Notebook: nanobody mutants against a DUF3303 domain-containing protein

The target is a bacterial DUF3303 domain-containing protein, with the sequence: MAKYIVEVYHSPDKIECLRTIQIFLSSGSHFLTHADWGCLDGEHKAWFIMDVDRKEEALRIVPSFYRKNTKIIKLSRFNLQEVENLLKQHEI
The starting binder is a nanobody, with the sequence: QVQLQESGGGLVQAGGSLRLSCAASGRISSIAAVGWFRQAPGKEREFVAAILWSGGNTYDADSVKGRFAISRDNAKNTVYLQMNSLKPEDTAVYYCAAGKIVFDADSESEYDYWGQGTQVTVSS

The two are predicted to dock like this:
Amino acid sequence: MAKYIVEVYHSPDKIECLRTIQIFLSSGSHFLTHADWGCLDGEHKAWFIMDVDRKEEALRIVPSFYRKNTKIIKLSRFNLQEVENLLKQHEI
Amino acid sequence: QVQLQESGGGLVQAGGSLRLSCAASGRISSIAAVGWFRQAPGKEREFVAAILWSGGNTYDADSVKGRFAISRDNAKNTVYLQMNSLKPEDTAVYYCAAGKIVFDADSESEYDYWGQGTQVTVSS
Repeated sequence: MAKYIVEVYHSPDKIECLRTIQIFLSSGSHFLTHADWGCLDGEHKAWFIMDVDRKEEALRIVPSFYRKNTKIIKLSRFNLQEVENLLKQHEI
Repeated sequence: QVQLQESGGGLVQAGGSLRLSCAASGRISSIAAVGWFRQAPGKEREFVAAILWSGGNTYDADSVKGRFAISRDNAKNTVYLQMNSLKPEDTAVYYCAAGKIVFDADSESEYDYWGQGTQVTVSS
């Protein structure tokens, strides 16, 4: 299991944006219905985070028509000690 | 409430091209997506490609990716399937389908309206 952020781009057109939101909210998916949207701030994207074994599993949550317009990024979390240890290995 | 009529099928040699048309009539404003499915003799019907009616986003089956292109002309209420580099295994009856809300483009159960089909035959 790994943590992924899913970023879905949608049209800046007002009606197309509303139709995209409608599709997400009409789904049976917890992730799609709880997605966060940037439309009102001029970022025509939706985001949600999920824990899955592979990127392909995250992509399948996205409605088919938006999959070409989706980025999926595997997230990492660091702590200060890990970073400091890595810097010592590189004499920094 | 929505009628779909396919056209443009026919006989073509392998490596050739055809363009299928799907003309929609009736309560078209209720349609969100249009898709193409095909059925070869003795096989189950399979998904080919689909397009969002107003947004134009597309989704293609892996078997036709790079060879087929779906497009629309909303002024004519028509969806097109451009089929290039045709192979004998593309021989099938091609059906146009429309859905009011479609989440999984390749799921037949999400399409509410279906055309009668048009035959495409690819000779080797």
Every structure and every change in binding described here is predicted by computation; none has been measured.

The first mutant carries A105P, in CDR3 of the binder (numbering is sequential along each chain). In terms of binding, A105P is predicted to be a step backward from the best design so far, which at this point is the starting design. Ala105 makes a backbone hydrogen bond to the target's Ser64 and rests against the target's Phe65. With Pro105, the model no longer settles on a trustworthy placement for the binder, so no replacement contacts can be read. Proline is rigid and restricts the backbone, which probably suits this backbone-bonded position poorly. The starting design stays.

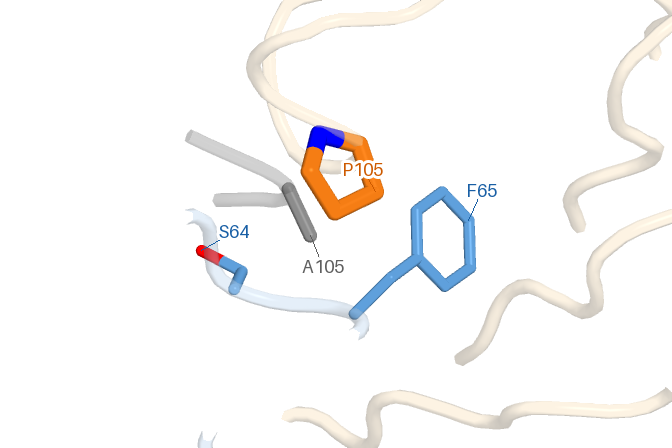
Close-up of A105P with the target's Ser64 and Phe65; the old side chain is gray, the new one orange and the target's residues blue. Each close-up shows one of several predicted models, with close polar atoms joined by dashes; some don't hold up in repeat predictions, and the text doesn't count them.

The next mutant carries D104Y, also in CDR3. Modeling suggests that, upon D104Y, the binder retains its affinity for the target, with no clear change either way. Asp104 forms a salt bridge with the target's Arg67. Tyr104 gives that up, but its side chain hydrogen-bonds to the backbone of the target's Ile61 and lies against Pro63. Elsewhere, the binder's Ser54 gains a hydrogen bond to Arg19 and its Tyr59 one to Arg67, while its Asp60 loses a salt bridge with Lys68. The likely reading is a trade, charge pairing given up for aromatic and polar contacts. The mutation is not carried forward.

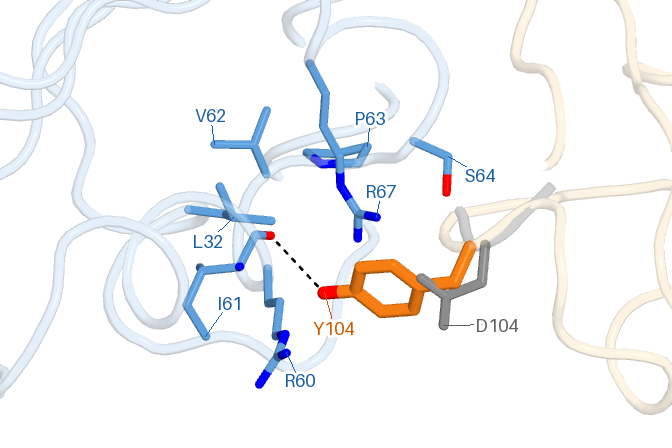
Close-up of D104Y with the target's Leu32, Arg60, Ile61, Val62, Pro63, Ser64 and Arg67.

A50I comes next, in CDR2. Carrying A50I, the binder is, in relation to the best design so far, severely impaired in predicted binding. Ala50 sits directly against the target's Phe65. With Ile50 the model finds no reliable arrangement of the two proteins, so the fate of that contact is unknown. Isoleucine is much bulkier than alanine, and there may simply be too little room for it beside Phe65. Ala50 stays.

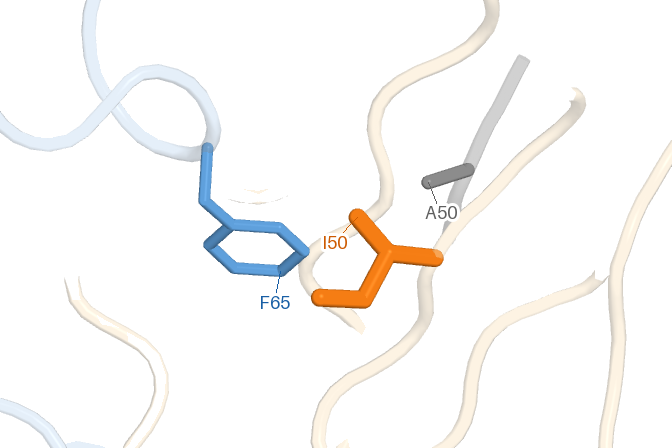
Close-up of A50I with the target's Phe65.

The following mutant combines two mutations, N57S in CDR2 and D104S in CDR3. The consequence for complex formation with the target is, by prediction, a loss. Asn57 uses its side chain to hydrogen-bond to the backbone of Phe65 and also touches that residue, while Asp104 holds its salt bridge with Arg67. Neither serine has a dependable position in the model. Serine is shorter than asparagine and, unlike aspartate, carries no charge, so either change could weaken the interface. Because they were made together, the loss cannot be assigned to one of them. Both are dropped.

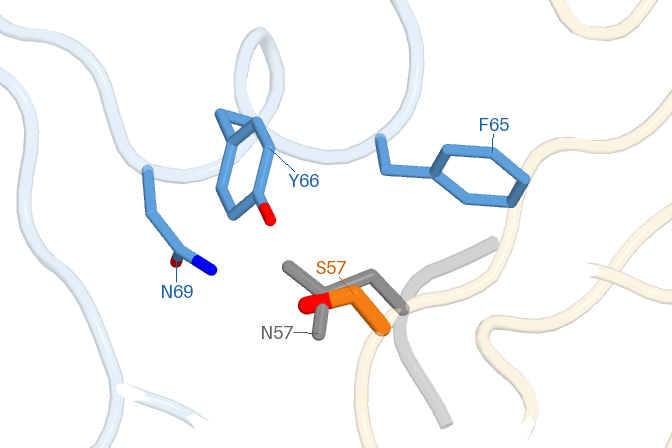
Close-up of N57S with the target's Phe65, Tyr66 and Asn69.

L52F is another CDR2 mutation. Following L52F, predicted binding to the target is greatly reduced. Leu52 lies against two aromatic residues of the target, Phe65 and Tyr66. An added aromatic ring might seem at home there, yet with Phe52 the model cannot place the binder with any assurance. The larger, flat ring perhaps does not fit the space that leucine fills. Leu52 is kept.

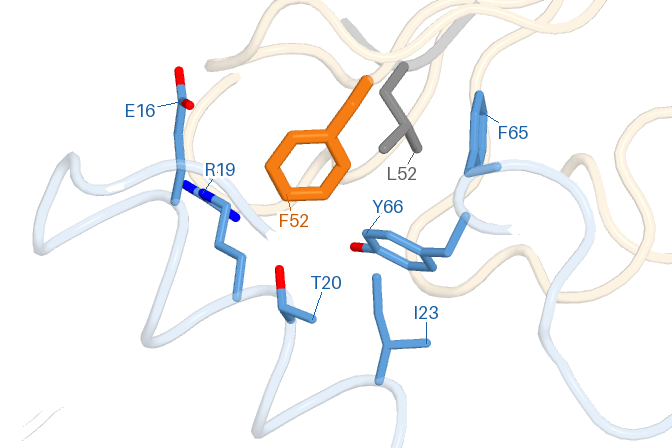
Close-up of L52F with the target's Glu16, Arg19, Thr20, Ile23, Phe65 and Tyr66.

F103I returns to CDR3. Under F103I, the interface with the target is expected to become stronger. Phe103 touches Ser27 and pairs through its backbone with Ser64. Ile103 keeps backbone pairing with Ser64 and reaches more of the target: Ile23, Ser26, Ser27 and Pro63. The binder's Tyr59 also gains a hydrogen bond to Arg67, whereas Asp104 loses its salt bridge with that same residue. A compact, branched aliphatic side chain seems to suit this largely nonpolar spot better than a ring. F103I is carried forward, and the design containing it becomes the best design so far.

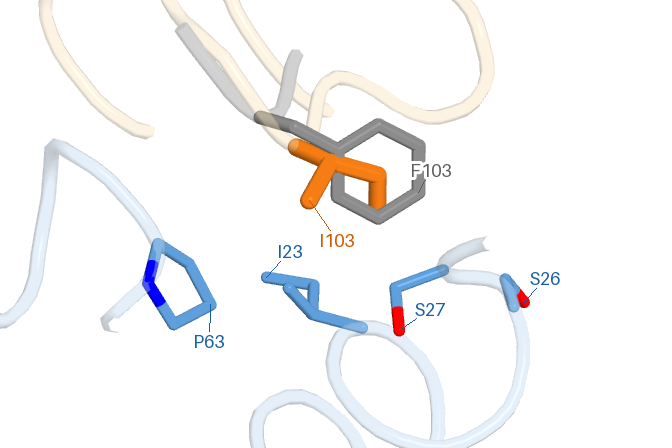
Close-up of F103I with the target's Ile23, Ser26, Ser27 and Pro63.

V102P is tried on that design, one residue earlier in CDR3. In terms of binding, V102P is a predicted step backward from the best design so far. Both Val102 and Pro102 touch the target's Phe65, so the direct contact survives. The neighbors shift instead: the binder's Ile101 now meets Ile23, while Ile103 loses Ser26 and Pro63. Proline's rigidity may disturb how the loop presents Ile103. Val102 remains.

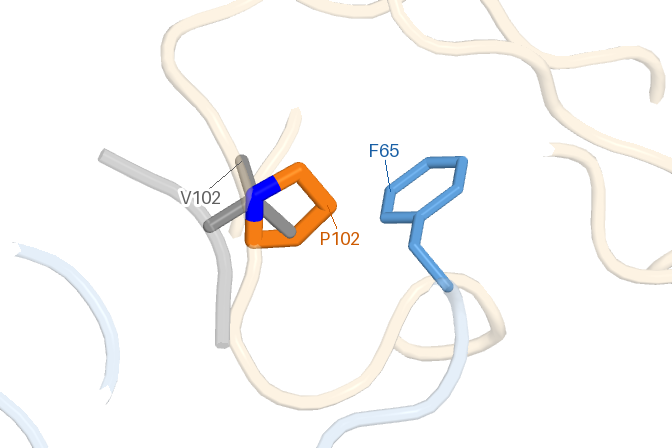
Close-up of V102P with the target's Phe65.

I103L exchanges one aliphatic side chain for another of the same size. Modeling suggests that, upon I103L, the binder loses affinity for the target. Ile103 touches Ile23, Ser26, Ser27 and Pro63; Leu103 keeps only Ile23 and Ser27, along with the backbone pairing to Ser64. The hydrogen bond from the binder's Tyr59 to Arg67 also disappears. Since size and greasiness are matched, the difference probably lies in shape, with the branch in isoleucine sitting closer to the backbone. Ile103 stays.

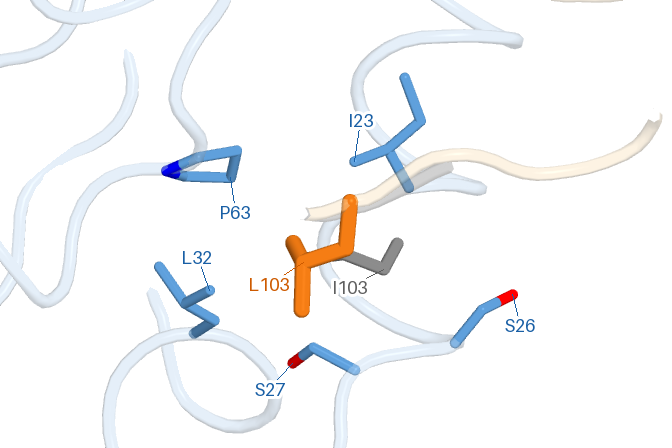
Close-up of I103L with the target's Ile23, Ser26, Ser27, Leu32 and Pro63.

L52I makes the reverse exchange in CDR2. Carrying L52I, the binder is, in relation to the best design so far, impaired in predicted binding. Ile52 still touches Phe65 and Tyr66, just as Leu52 does. The binder's Asn57 even gains a contact with Tyr66, but Tyr59 loses its hydrogen bond to Arg67. Here leucine's shape appears to be the better match, although the contacts at position 52 itself do not show why. Leu52 is retained.

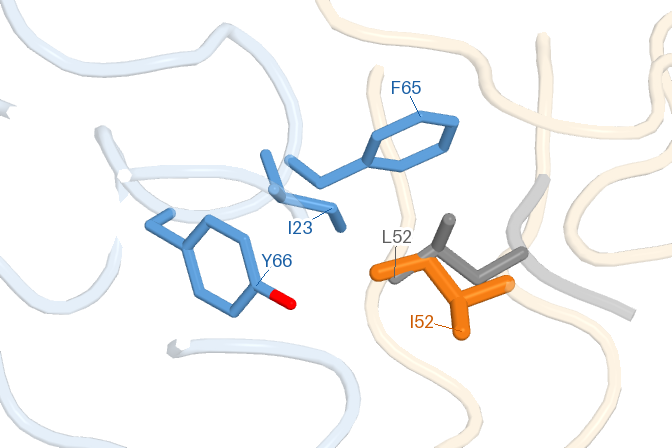
Close-up of L52I with the target's Ile23, Phe65 and Tyr66.

The next mutant pairs I103L with D104S, neighbors in CDR3. For complex formation with the target, the predicted consequence is a loss. Leu103 keeps Ile23 and Ser26 but gives up Ser27, Pro63 and the backbone pairing with Ser64. Asp104, no longer in a salt bridge in this design, is only lightly in touch with Ser64 and Arg67; Ser104 grazes Ser64 alone. I103L is also predicted to be harmful by itself, which may account for much of the result, but the share due to D104S remains open. Neither mutation is kept.

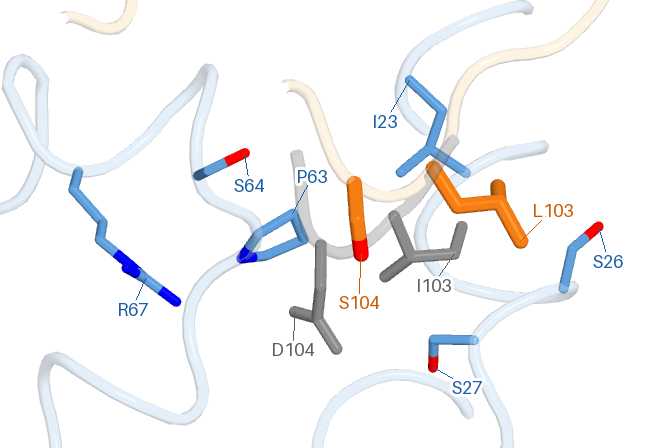
Close-up of I103L and D104S with the target's Ile23, Ser26, Ser27, Pro63, Ser64 and Arg67.

I51V trims a CDR2 side chain at the margin of the interface. Following I51V, predicted binding to the target is essentially unaltered. Ile51 makes only slight contact with Phe65, and so does Val51. The hydrogen bond between the binder's Tyr59 and Arg67 is lost, without a clear cost. Valine is merely a slightly smaller aliphatic residue, so a small effect is unsurprising. Ile51 stays.

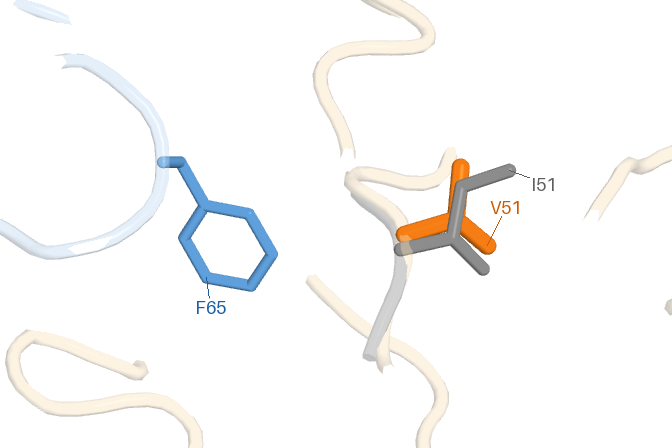
Close-up of I51V with the target's Phe65.

Two mutations now arrive together, I51R in CDR2 and D106E in CDR3. Under I51R and D106E, the interface with the target is expected to become stronger. The contacts do not explain it: Arg51 has the same slight contact with Phe65 as Ile51, and neither Asp106 nor Glu106 holds a steady contact with the target. D106E preserves the negative charge on a longer side chain, while I51R replaces a greasy side chain with a positively charged one. Which of them matters cannot be told from this mutant. Both are carried forward in the new best design so far.

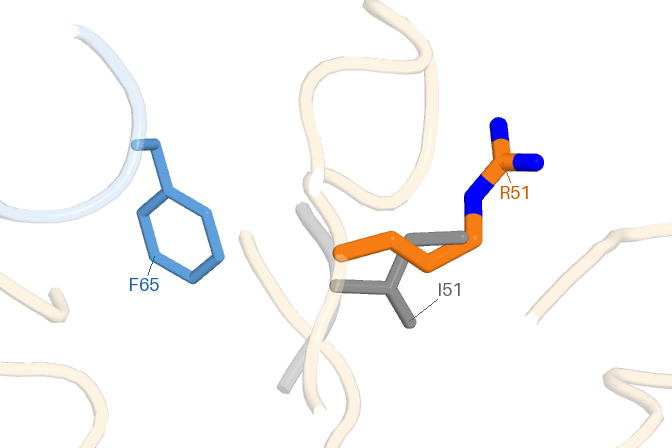
Close-up of I51R with the target's Phe65.

A32P moves to CDR1. In terms of binding, A32P is predicted to be neither a gain nor a loss relative to the best design so far. Ala32 lies at the fringe, only lightly touching the target's Arg19, and Pro32 does the same. With so little contact at stake, proline is probably tolerated here. Ala32 is kept.

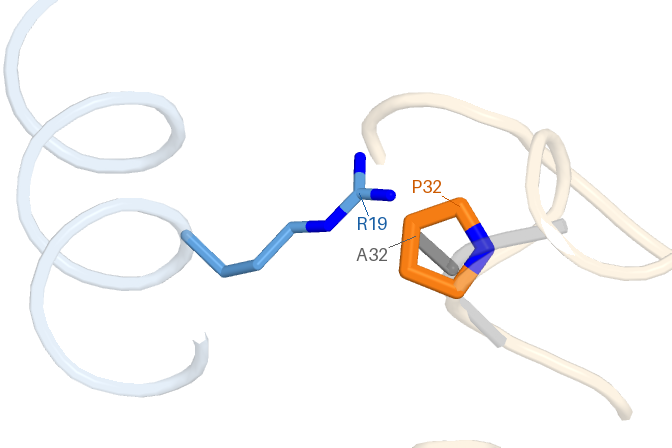
Close-up of A32P with the target's Arg19.

R51W revisits the CDR2 position just changed. Modeling suggests that, upon R51W, the binder loses a large part of its affinity for the target. Trp51 makes the same slight contact with Phe65 as Arg51, so the contacts offer no explanation. Tryptophan is bulky and uncharged, and either trait might be unwelcome at this position. Arg51 stays.

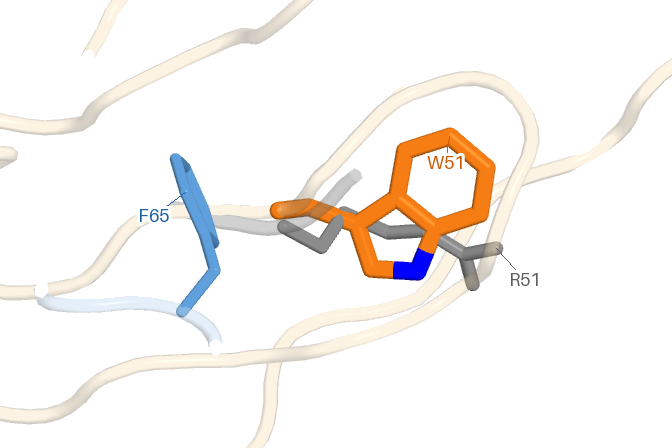
Close-up of R51W with the target's Phe65.

D104Y is now tried again, in a design that also carries F103I, I51R and D106E. Carrying D104Y, the binder is, in relation to the best design so far, improved in predicted binding. Asp104 has only a light contact with Ser64 here, so there is no salt bridge to sacrifice. Tyr104 hydrogen-bonds through its side chain to the backbone of Ile61 and rests on Ile61 and Pro63. Ile103 recovers contact with Ile23, and the binder's Glu106 gains a hydrogen bond to Ser64 and a salt bridge with Arg67; Leu52 loses Tyr66. A plausible reason for the gain is that tyrosine adds contacts where aspartate was contributing little. D104Y is carried forward.

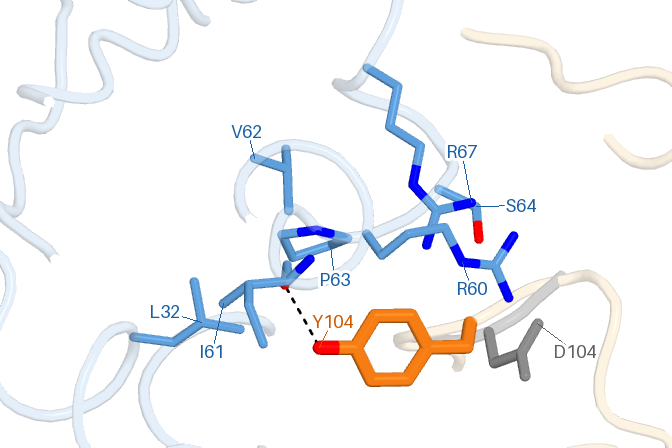
Close-up of D104Y with the target's Leu32, Arg60, Ile61, Val62, Pro63, Ser64 and Arg67.

A50L tests a larger aliphatic side chain at CDR2 position 50. The consequence of A50L for complex formation with the target is, by prediction, a severe loss. Leu50 still touches Phe65, as Ala50 does, but contacts around it fall away: Asn57 loses its hydrogen bond to the backbone of Phe65, Thr58 its hydrogen bond to Lys68, and Val102 its contact with Phe65. The added bulk probably pushes the neighboring residues out of place. Ala50 remains.

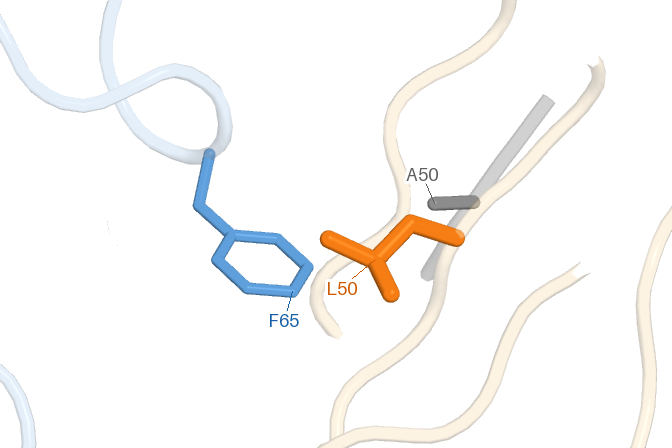
Close-up of A50L with the target's Phe65.

That was the last mutant. The best design overall carries F103I, I51R, D106E and D104Y, and its binding is predicted to be far better than that of the starting design: QVQLQESGGGLVQAGGSLRLSCAASGRISSIAAVGWFRQAPGKEREFVAARLWSGGNTYDADSVKGRFAISRDNAKNTVYLQMNSLKPEDTAVYYCAAGKIVIYAESESEYDYWGQGTQVTVSS

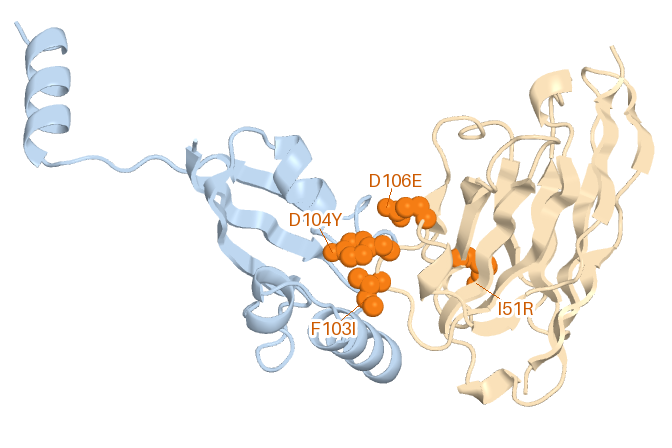
The whole final complex, with the target in pale blue, the binder in pale orange and the side chains that differ from the start as orange spheres.

Taken together, the predictions favor a binder that closes around the target's Phe65. Position 50 should stay small, since both isoleucine and leucine are predicted to be very costly there. Position 52 favors leucine over isoleucine or phenylalanine. Asn57 bonds to the backbone of Phe65 and looks worth keeping, though its replacement was only tried alongside another mutation. Val102 and Ala105 also touch Phe65, and proline is disfavored at both.

Position 103 wants isoleucine, which fits among Ile23, Ser26, Ser27 and Pro63 better than phenylalanine or leucine. Position 104 favors tyrosine against Ile61 and Pro63, but its benefit depends on the surrounding design: it is neutral in the starting one and helpful later. Glutamate at 106 can then pair with Arg67, and Thr58 and Tyr59 add polar contacts with Lys68 and Arg67, though neither was varied. At position 51, arginine is acceptable and perhaps helpful, valine is no different from isoleucine, and tryptophan is best avoided. The separate merits of I51R and D106E remain unresolved.